# Substitutions in a minibinder against a Bacillus DUF7660 protein

The target is a DUF7660 domain-containing protein from Bacillus.

Target sequence: MDVYELISDVDSKEKLLEFLFHLQKDFKENQDEWENITLEDYLESMEAWVNDCEGSYQNRGEEMPKNISWGFIAQVLLAAAHYE

Starting binder sequence: QKLLKIIKKKLLENYLWTAEKIRELEKELKEAKEEGNEEEVEEAEEELMKFKMLRSILYVQLEIIREIRKALRQ

In silico complex, binder last:
Amino acid sequence: MDVYELISDVDSKEKLLEFLFHLQKDFKENQDEWENITLEDYLESMEAWVNDCEGSYQNRGEEMPKNISWGFIAQVLLAAAHYE
Amino acid sequence: QKLLKIIKKKLLENYLWTAEKIRELEKELKEAKEEGNEEEVEEAEEELMKFKMLRSILYVQLEIIREIRKALRQ
């Protein structure tokens, strides 16, 4: 299973830990697919995604959730690999 | 190329939103089953199938972008 398949299932601590294991594996095995491979770039992308995400909800006619879910954590971590 | 990056960004955004909807629908389905609300179970199952189809389509599109970008790096 890869991170793209797992992310729909991340609804608990245990599932987030499984996701994190596979995210590390994806970094090692598919690094050429990542846009952000330095810590600095990854952190900057994470900030940008979180800053921008309310607009994405609004574009879909939704409100940003008030409470952070396990799945939202996984979303930010996967997005940070590729967002910029 | 900048166009491929823009397309990848949009596909990623749509994929992650779709994953969020699936997580929400799985929760709704579980709750409807626990309440014995057969109408809500059927509605949630139908919506879940639609979003899982969309997820599969978006995944294939992301794979295609990866292959194109890989080919262009050579």

All structures and changes in binding described here are computed predictions, not experimental observations.

## Candidate 1

The first candidate makes K8M, L16A and A19M in the starting binder. Lys8 reaches the target's Glu33, Glu35 and His82, Leu16 lies against target Trp49, Gln75 and Ala79, and Ala19 touches target Ser8.

Predicted affinity falls sharply, and the binder can no longer be placed reliably. Lost polar bonds, a cavity at position 16 or crowding at 19 could each be responsible.

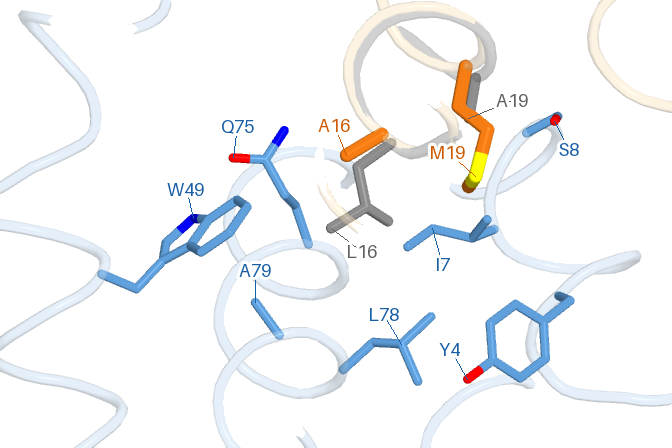
L16A and A19M overlaid on the earlier pose near target Ser8, Trp49 and Ala79, with old side chains gray, new ones orange and target residues blue. Here and below, any dashes link polar atoms that lie close in one sampled model; some don't hold up in repeat predictions, and the text doesn't count them.

## Candidate 2

Y15R and E20I alter the first helix. Tyr15 rests on target Tyr4 and hydrogen-bonds to its backbone, while Glu20 hydrogen-bonds to target Tyr57.

The result is a steep fall in predicted affinity, with no dependable binding geometry. Replacing a packed ring with a flexible cation is a plausible cause, though E20I may contribute.

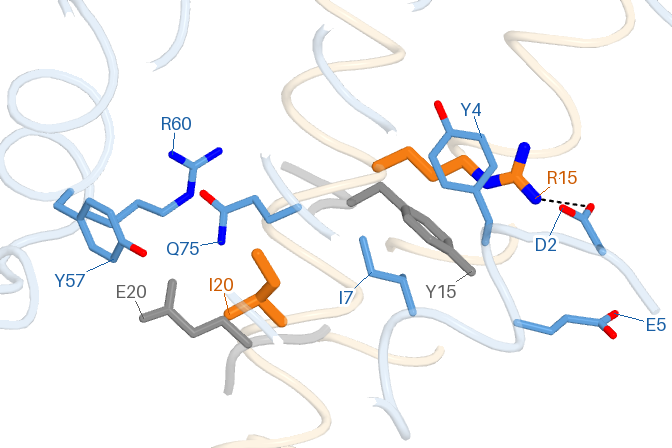
Y15R and E20I with target Tyr4, Ile7 and Tyr57.

## Candidate 3

K8Y, W17Q and E20M replace the lysine paired with target Glu35, the tryptophan against target Arg60 and the glutamate bonded to target Tyr57.

Predicted affinity falls. Tyr8 and Gln17 hydrogen-bond to target Tyr4 and Arg60 respectively, but Met20 only grazes the surface. The new bonds apparently cannot repay the lost ones, which include binder Lys21's salt bridge to target Glu62.

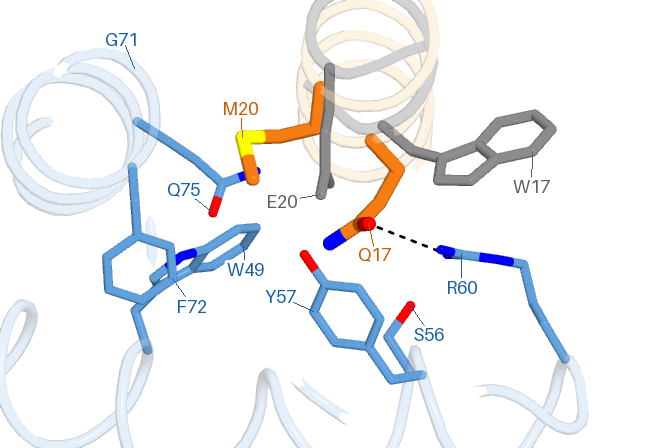
W17Q and E20M near target Tyr57, Arg60 and Gln75.

## Candidate 4

K8T and E20W revisit Lys8, beside target Glu35 and His82, and Glu20, beside target Tyr57.

Modelled affinity falls. Trp20 lies against target Tyr57, Glu62 and Pro65, while Thr8 makes no lasting contact. Threonine is probably too short to reach the lysine's partners, and the added aromatic surface seems not to compensate.

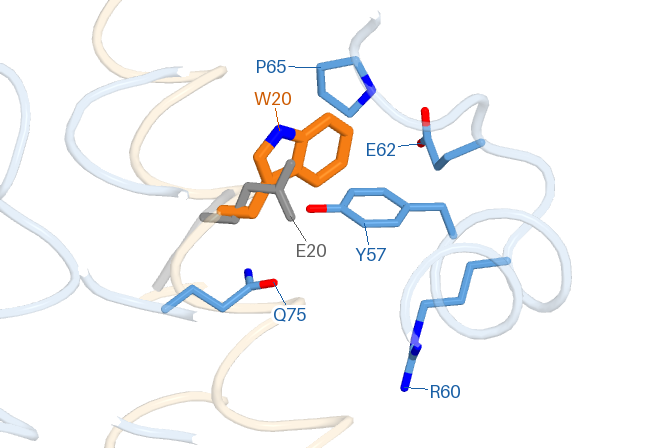
E20W among target Tyr57, Glu62 and Pro65.

## Candidate 5

Next come L12Q and R23L. Leu12 touches target His82, and Arg23 lies along target Ser8 and Gly71 while hydrogen-bonding to the Ile7 backbone.

The pair brings a fall in predicted affinity. Gln12 still meets His82, and Leu23 contacts target Ser8 and Val10 without the backbone bond. Burying a polar amide at position 12 may be the cost, but the two effects are not separated.

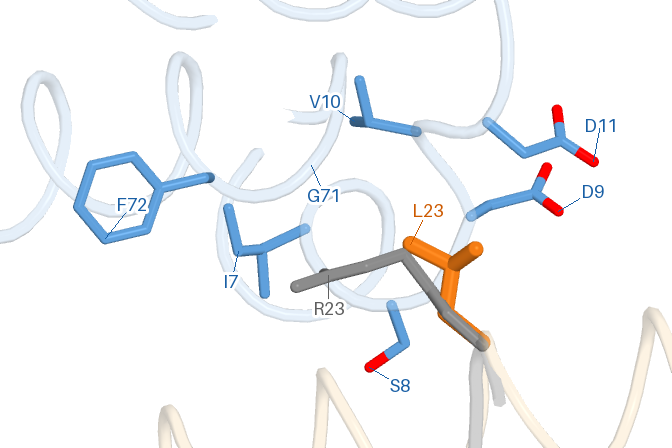
R23L beside target Ile7, Ser8 and Val10.

## Candidate 6

K5R, Y15N and R66S span both helices. Lys5 touches target Glu84, while Tyr15 and Arg66 both lean on target Tyr4 and hydrogen-bond to it.

Predicted affinity falls a long way, and no convincing pose emerges. Shortening two side chains around Tyr4 plausibly leaves its ring unsupported. The starting design remains the running best.

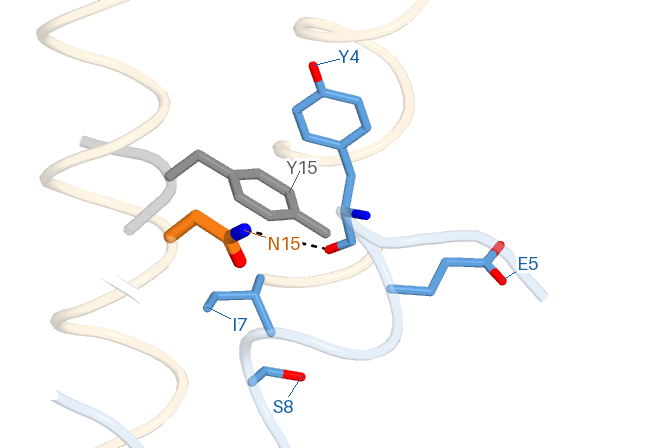
Y15N near target Tyr4 and Ile7.

## Candidate 7

This candidate combines K9R and R66I. Lys9 lies against target Tyr83, and Arg66 contacts target Tyr4 and Glu33.

Predicted affinity rises sharply, and both substitutions enter the running best. Arg9 keeps Tyr83 and adds a hydrogen bond to the target's Glu84 backbone. Ile66 settles against target Glu33 and His82, and binder Leu12 now touches Tyr83 too. The extra bond and the compact hydrophobic packing could both help, so neither substitution gets sole credit.

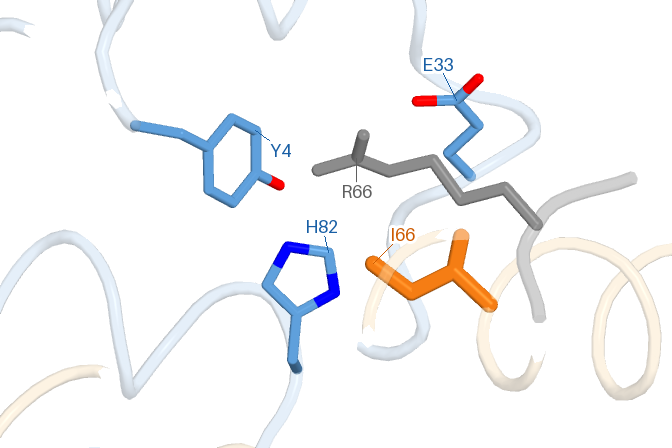
R66I with target Tyr4, Glu33 and His82.

## Candidate 8

K8Q and L12H are made in the new running best, where Lys8 pairs with target Glu35 and Leu12 sits among target Trp49, Ala79, His82 and Tyr83.

Computed affinity falls steeply, and the binder's placement becomes uncertain. A flat, polar histidine probably suits this largely hydrophobic pocket poorly, and neutral glutamine cannot keep the salt bridge.

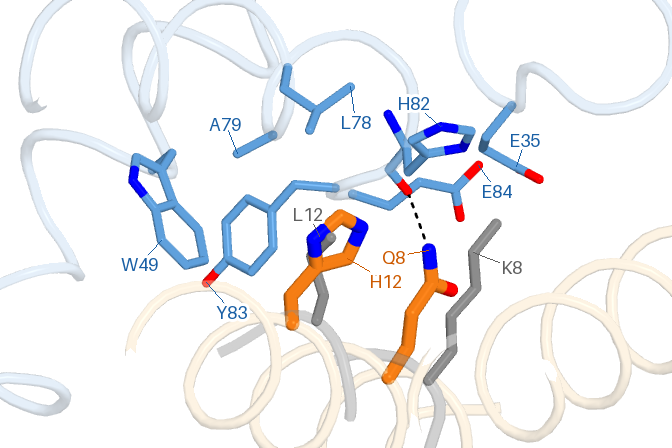
K8Q and L12H near target Glu35, Trp49, His82 and Tyr83.

## Candidate 9

R23Q and R69M replace two arginines. Arg23 contacts target Ile7, Ser8, Val10 and Gly71, and Arg69 forms salt bridges with target Glu35 and Glu84.

There is a large fall in predicted affinity. Gln23 hydrogen-bonds to the Val10 backbone but gives up the packing, and Met69 merely brushes the glutamates. Both the lost surface contact and the lost charge pairing are likely contributors.

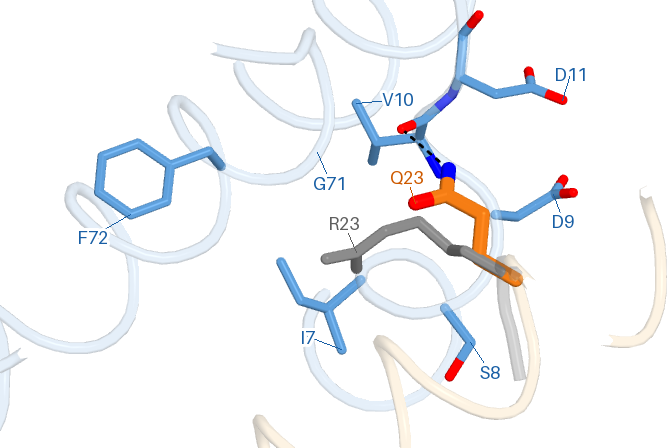
R23Q beside target Ile7, Ser8, Val10 and Gly71.

## Candidate 10

M49A changes a binder residue with no persistent target contact, and R69K changes the arginine between target Glu35 and Glu84.

Predicted affinity is essentially unchanged, so neither substitution is kept. Ala49 also stays clear of the target, and Lys69 preserves both salt bridges. Either cation appears adequate at position 69.

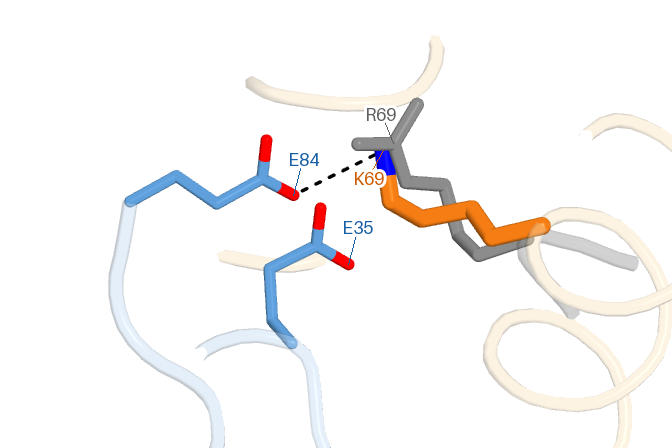
R69K with target Glu35 and Glu84.

## Candidate 11

R55F, E63K and E67R run along the second helix. Arg55 hydrogen-bonds to target Ser8, Glu63 has no regular partner, and Glu67 sits near target Glu33.

Predicted affinity rises, making this the running best. Phe55 rests on target Ile7 and Ser8, Lys63 pairs with target Asp2 and touches Tyr4, and Arg67 forms a salt bridge with Glu33. Binder Tyr15 also gains contact with target Ile7 and Leu78. The charge reversals seem to suit this acidic surface, turning repulsion into attraction at 67, though the new ring may matter as much.

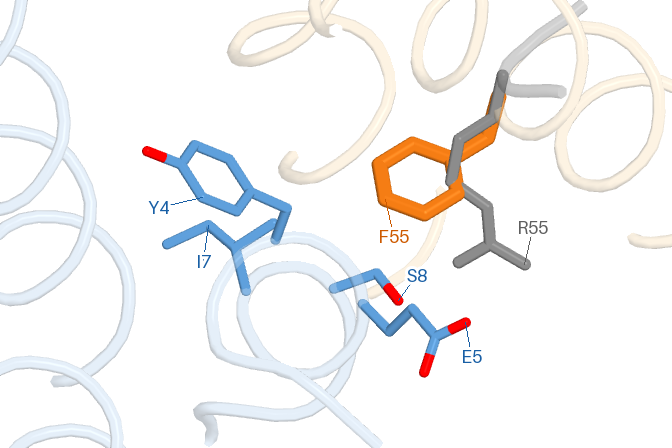
R55F near target Ile7 and Ser8.

## Candidate 12

Y15M and R23M introduce two methionines. Tyr15 now contacts target Tyr4, Ile7 and Leu78, while Arg23 still bonds to the Ile7 backbone and covers target Ser8, Val10 and Gly71.

Modelled affinity falls heavily. Met15 retains only packing against Tyr4, whereas Met23 touches target Ser8, Val10 and Asp11. Both backbone bonds disappear, but since position 23 stays packed, the missing ring at 15 is the likelier problem.

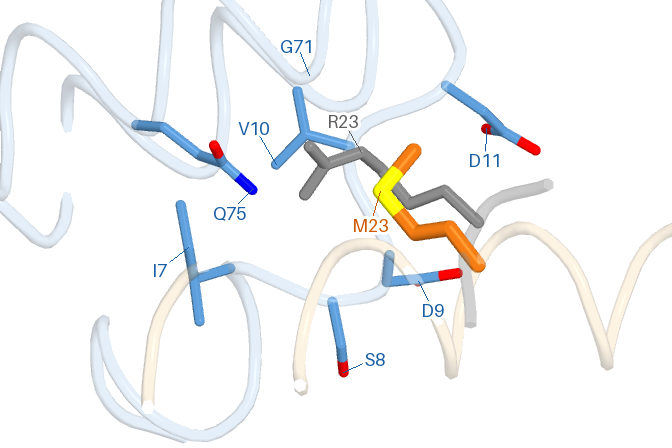
R23M with target Ser8, Val10 and Asp11.

## Candidate 13

I66E and R67N change neighbouring residues. Ile66 lies against target Glu33 and His82, and Arg67 pairs with that same glutamate.

Here predicted affinity falls. Glu66 ends up near target Glu35, and Asn67 loses touch with the target. Adding a negative charge while removing a positive one probably works against this acidic patch.

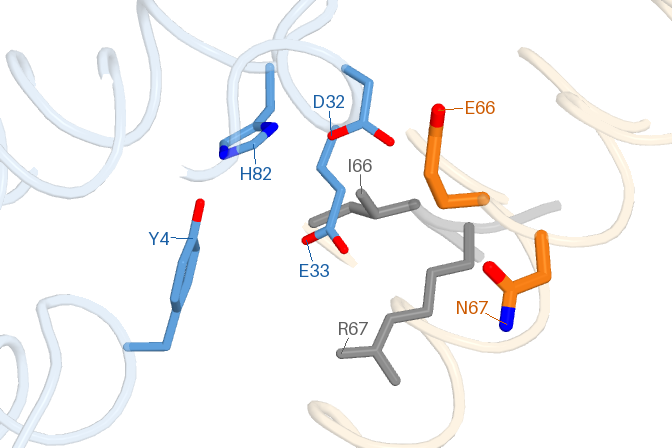
I66E and R67N near target Asp32, Glu33 and His82.

## Candidate 14

L12I and L62Y replace one leucine in the pocket formed by target Trp49, Ala79, His82 and Tyr83, and another that just skims target Tyr4.

Predicted affinity falls far below that of the running best. Ile12 keeps only His82, while Tyr62 hydrogen-bonds to that histidine and binder Lys8 loses its hold on it. A beta-branched side chain may fit the pocket badly, or the bulky tyrosine may disturb its surroundings.

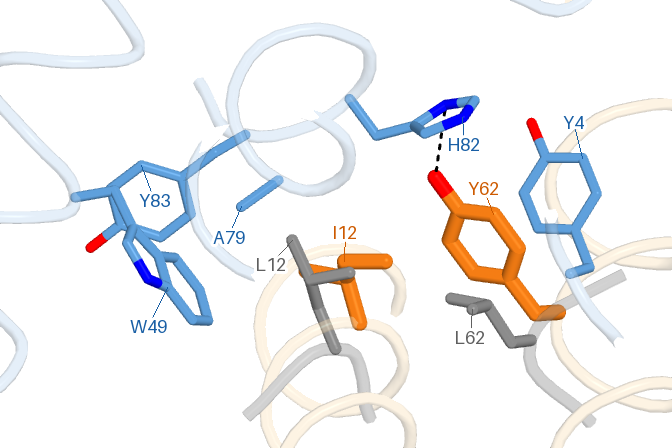
L12I and L62Y with target Tyr4, Trp49, His82 and Tyr83.

## Candidate 15

R23Q returns, this time with I66K. Arg23 spans target Ile7, Ser8, Val10 and Gly71, and Ile66 meets target Glu33 and His82.

The predicted fall in affinity is large. Gln23 again trades its packing for a bond to the Val10 backbone, Lys66 hardly engages, and binder Lys63 loses target Asp2 and Tyr4. Both sites may need close packing, although glutamine at 23 has not been tested alone.

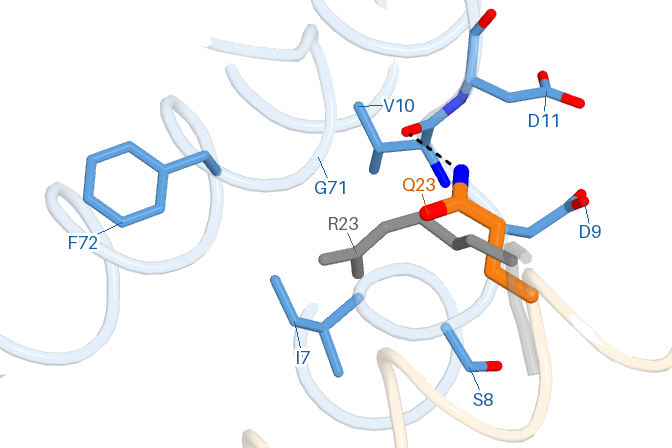
R23Q near target Ser8, Val10 and Gly71.

## Candidate 16

Y59M and K70A lie in the second helix. Tyr59 hydrogen-bonds to target Asp2 and rests on Tyr4 and Glu5, while Lys70 forms a salt bridge with target Asp32.

Predicted affinity rises, and both substitutions join the running best. Met59 keeps the Tyr4 and Glu5 contacts, and binder Ala70 and Arg67 both sit against target Glu33. With two polar interactions gone, the contacts do not readily explain the gain. Slimmer side chains might let the helix settle better.

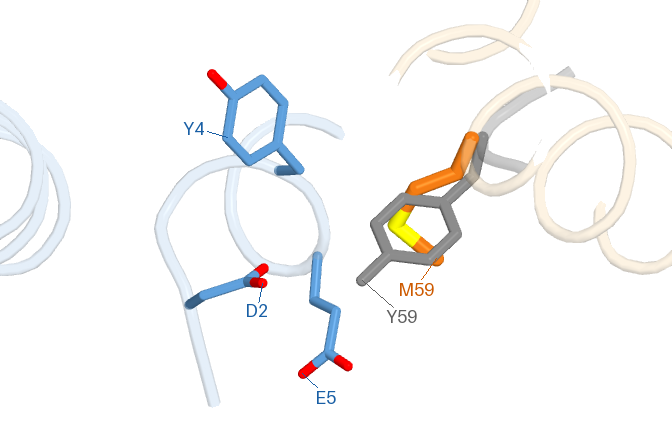
Y59M with target Asp2, Tyr4 and Glu5.

## Candidate 17

N14D, Y15F and W17Y cluster in the first helix. Asn14 hydrogen-bonds to target Arg60, Tyr15 contacts target Tyr4, Ile7 and Leu78, and Trp17 leans on Arg60 and bonds to target Glu62.

Predicted affinity holds about level, and the running best stands. Asp14 forms a salt bridge with Arg60, and Tyr17 keeps the tryptophan's partners. Phe15 stays against Tyr4 and Ile7 without the backbone bond, suggesting that the ring matters more than the hydroxyl.

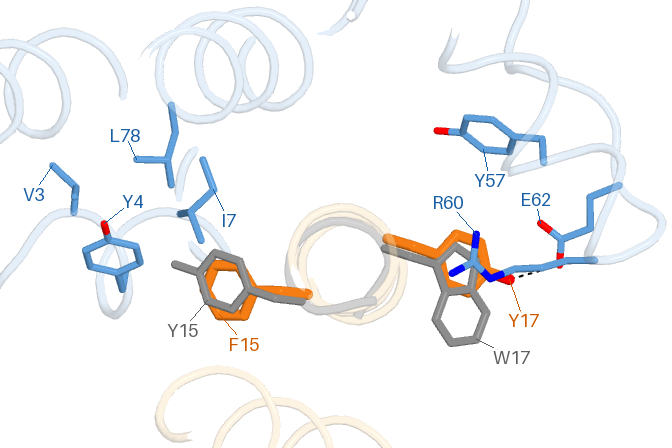
Y15F and W17Y near target Tyr4, Ile7, Arg60 and Glu62.

## Candidate 18

Y15F is now paired with R23I. Tyr15 and Arg23 hydrogen-bond to the target backbone at Tyr4 and Ile7 respectively, and both pack against nearby residues.

Computed affinity scarcely moves, and neither substitution is carried forward. Phe15 contacts Tyr4 and Ile7, and Ile23 contacts target Ser8 and Val10. Both hydrogen bonds seem dispensable when this packing survives. That points toward L12Q and Y15M as the liabilities in candidates 5 and 12, without proving it.

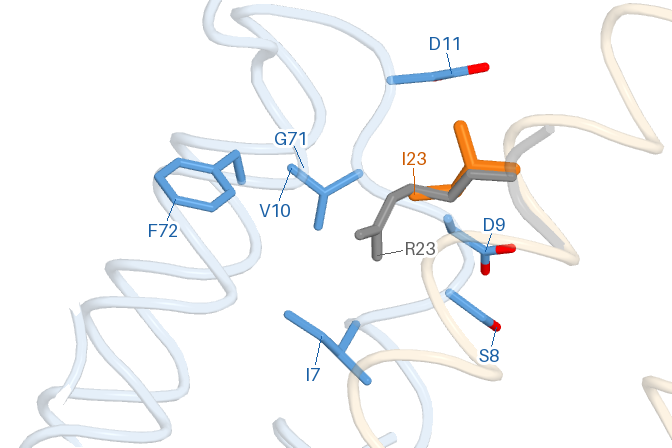
R23I beside target Ile7, Ser8 and Val10.

## The overall best design and what the target wants

The best design is candidate 16, which carries K9R, R55F, Y59M, E63K, R66I, E67R and K70A. Its predicted affinity is far above that of the start, and its interface is modelled with confidence.

Final binder sequence: QKLLKIIKRKLLENYLWTAEKIRELEKELKEAKEEGNEEEVEEAEEELMKFKMLFSILMVQLKIIIRIRAALRQ

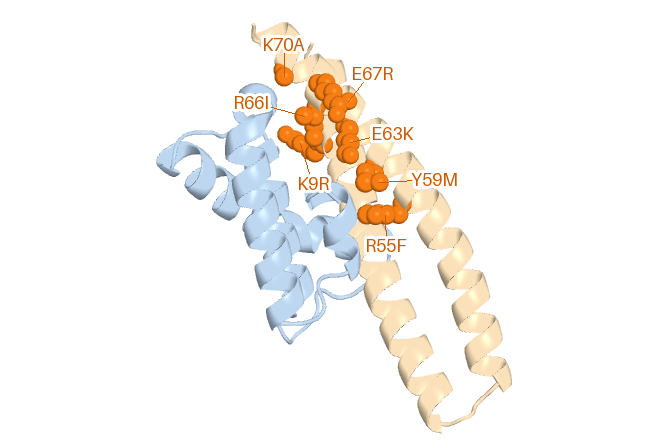
The final complex, with the target pale blue, the binder pale orange and side chains that differ from the start as orange spheres.

Because substitutions always come in groups, preferences at single positions are inferences. On the first helix, the predictions favor leucines at 12 and 16 against target Trp49 and Ala79, and an aromatic ring at 15 against target Tyr4 and Ile7. Position 23 accepts arginine or isoleucine over target Ser8 and Val10. Around this core, they favor keeping binder Lys8 and Arg9 near the target's C-terminus, and Glu20 against target Tyr57.

On the second helix, the predictions favor nonpolar side chains at 55, 59 and 66, and alanine serves at 70. Positive charges at 63, 67 and 69 complement target Asp2, Glu33 and Glu84 respectively.

The predictions argue against polar or beta-branched residues at 12, nonaromatic residues at 15, glutamine at 23 and charge of either sign at 66. They also disfavor removing the cations at 8, 67 and 69 that face the target's glutamates.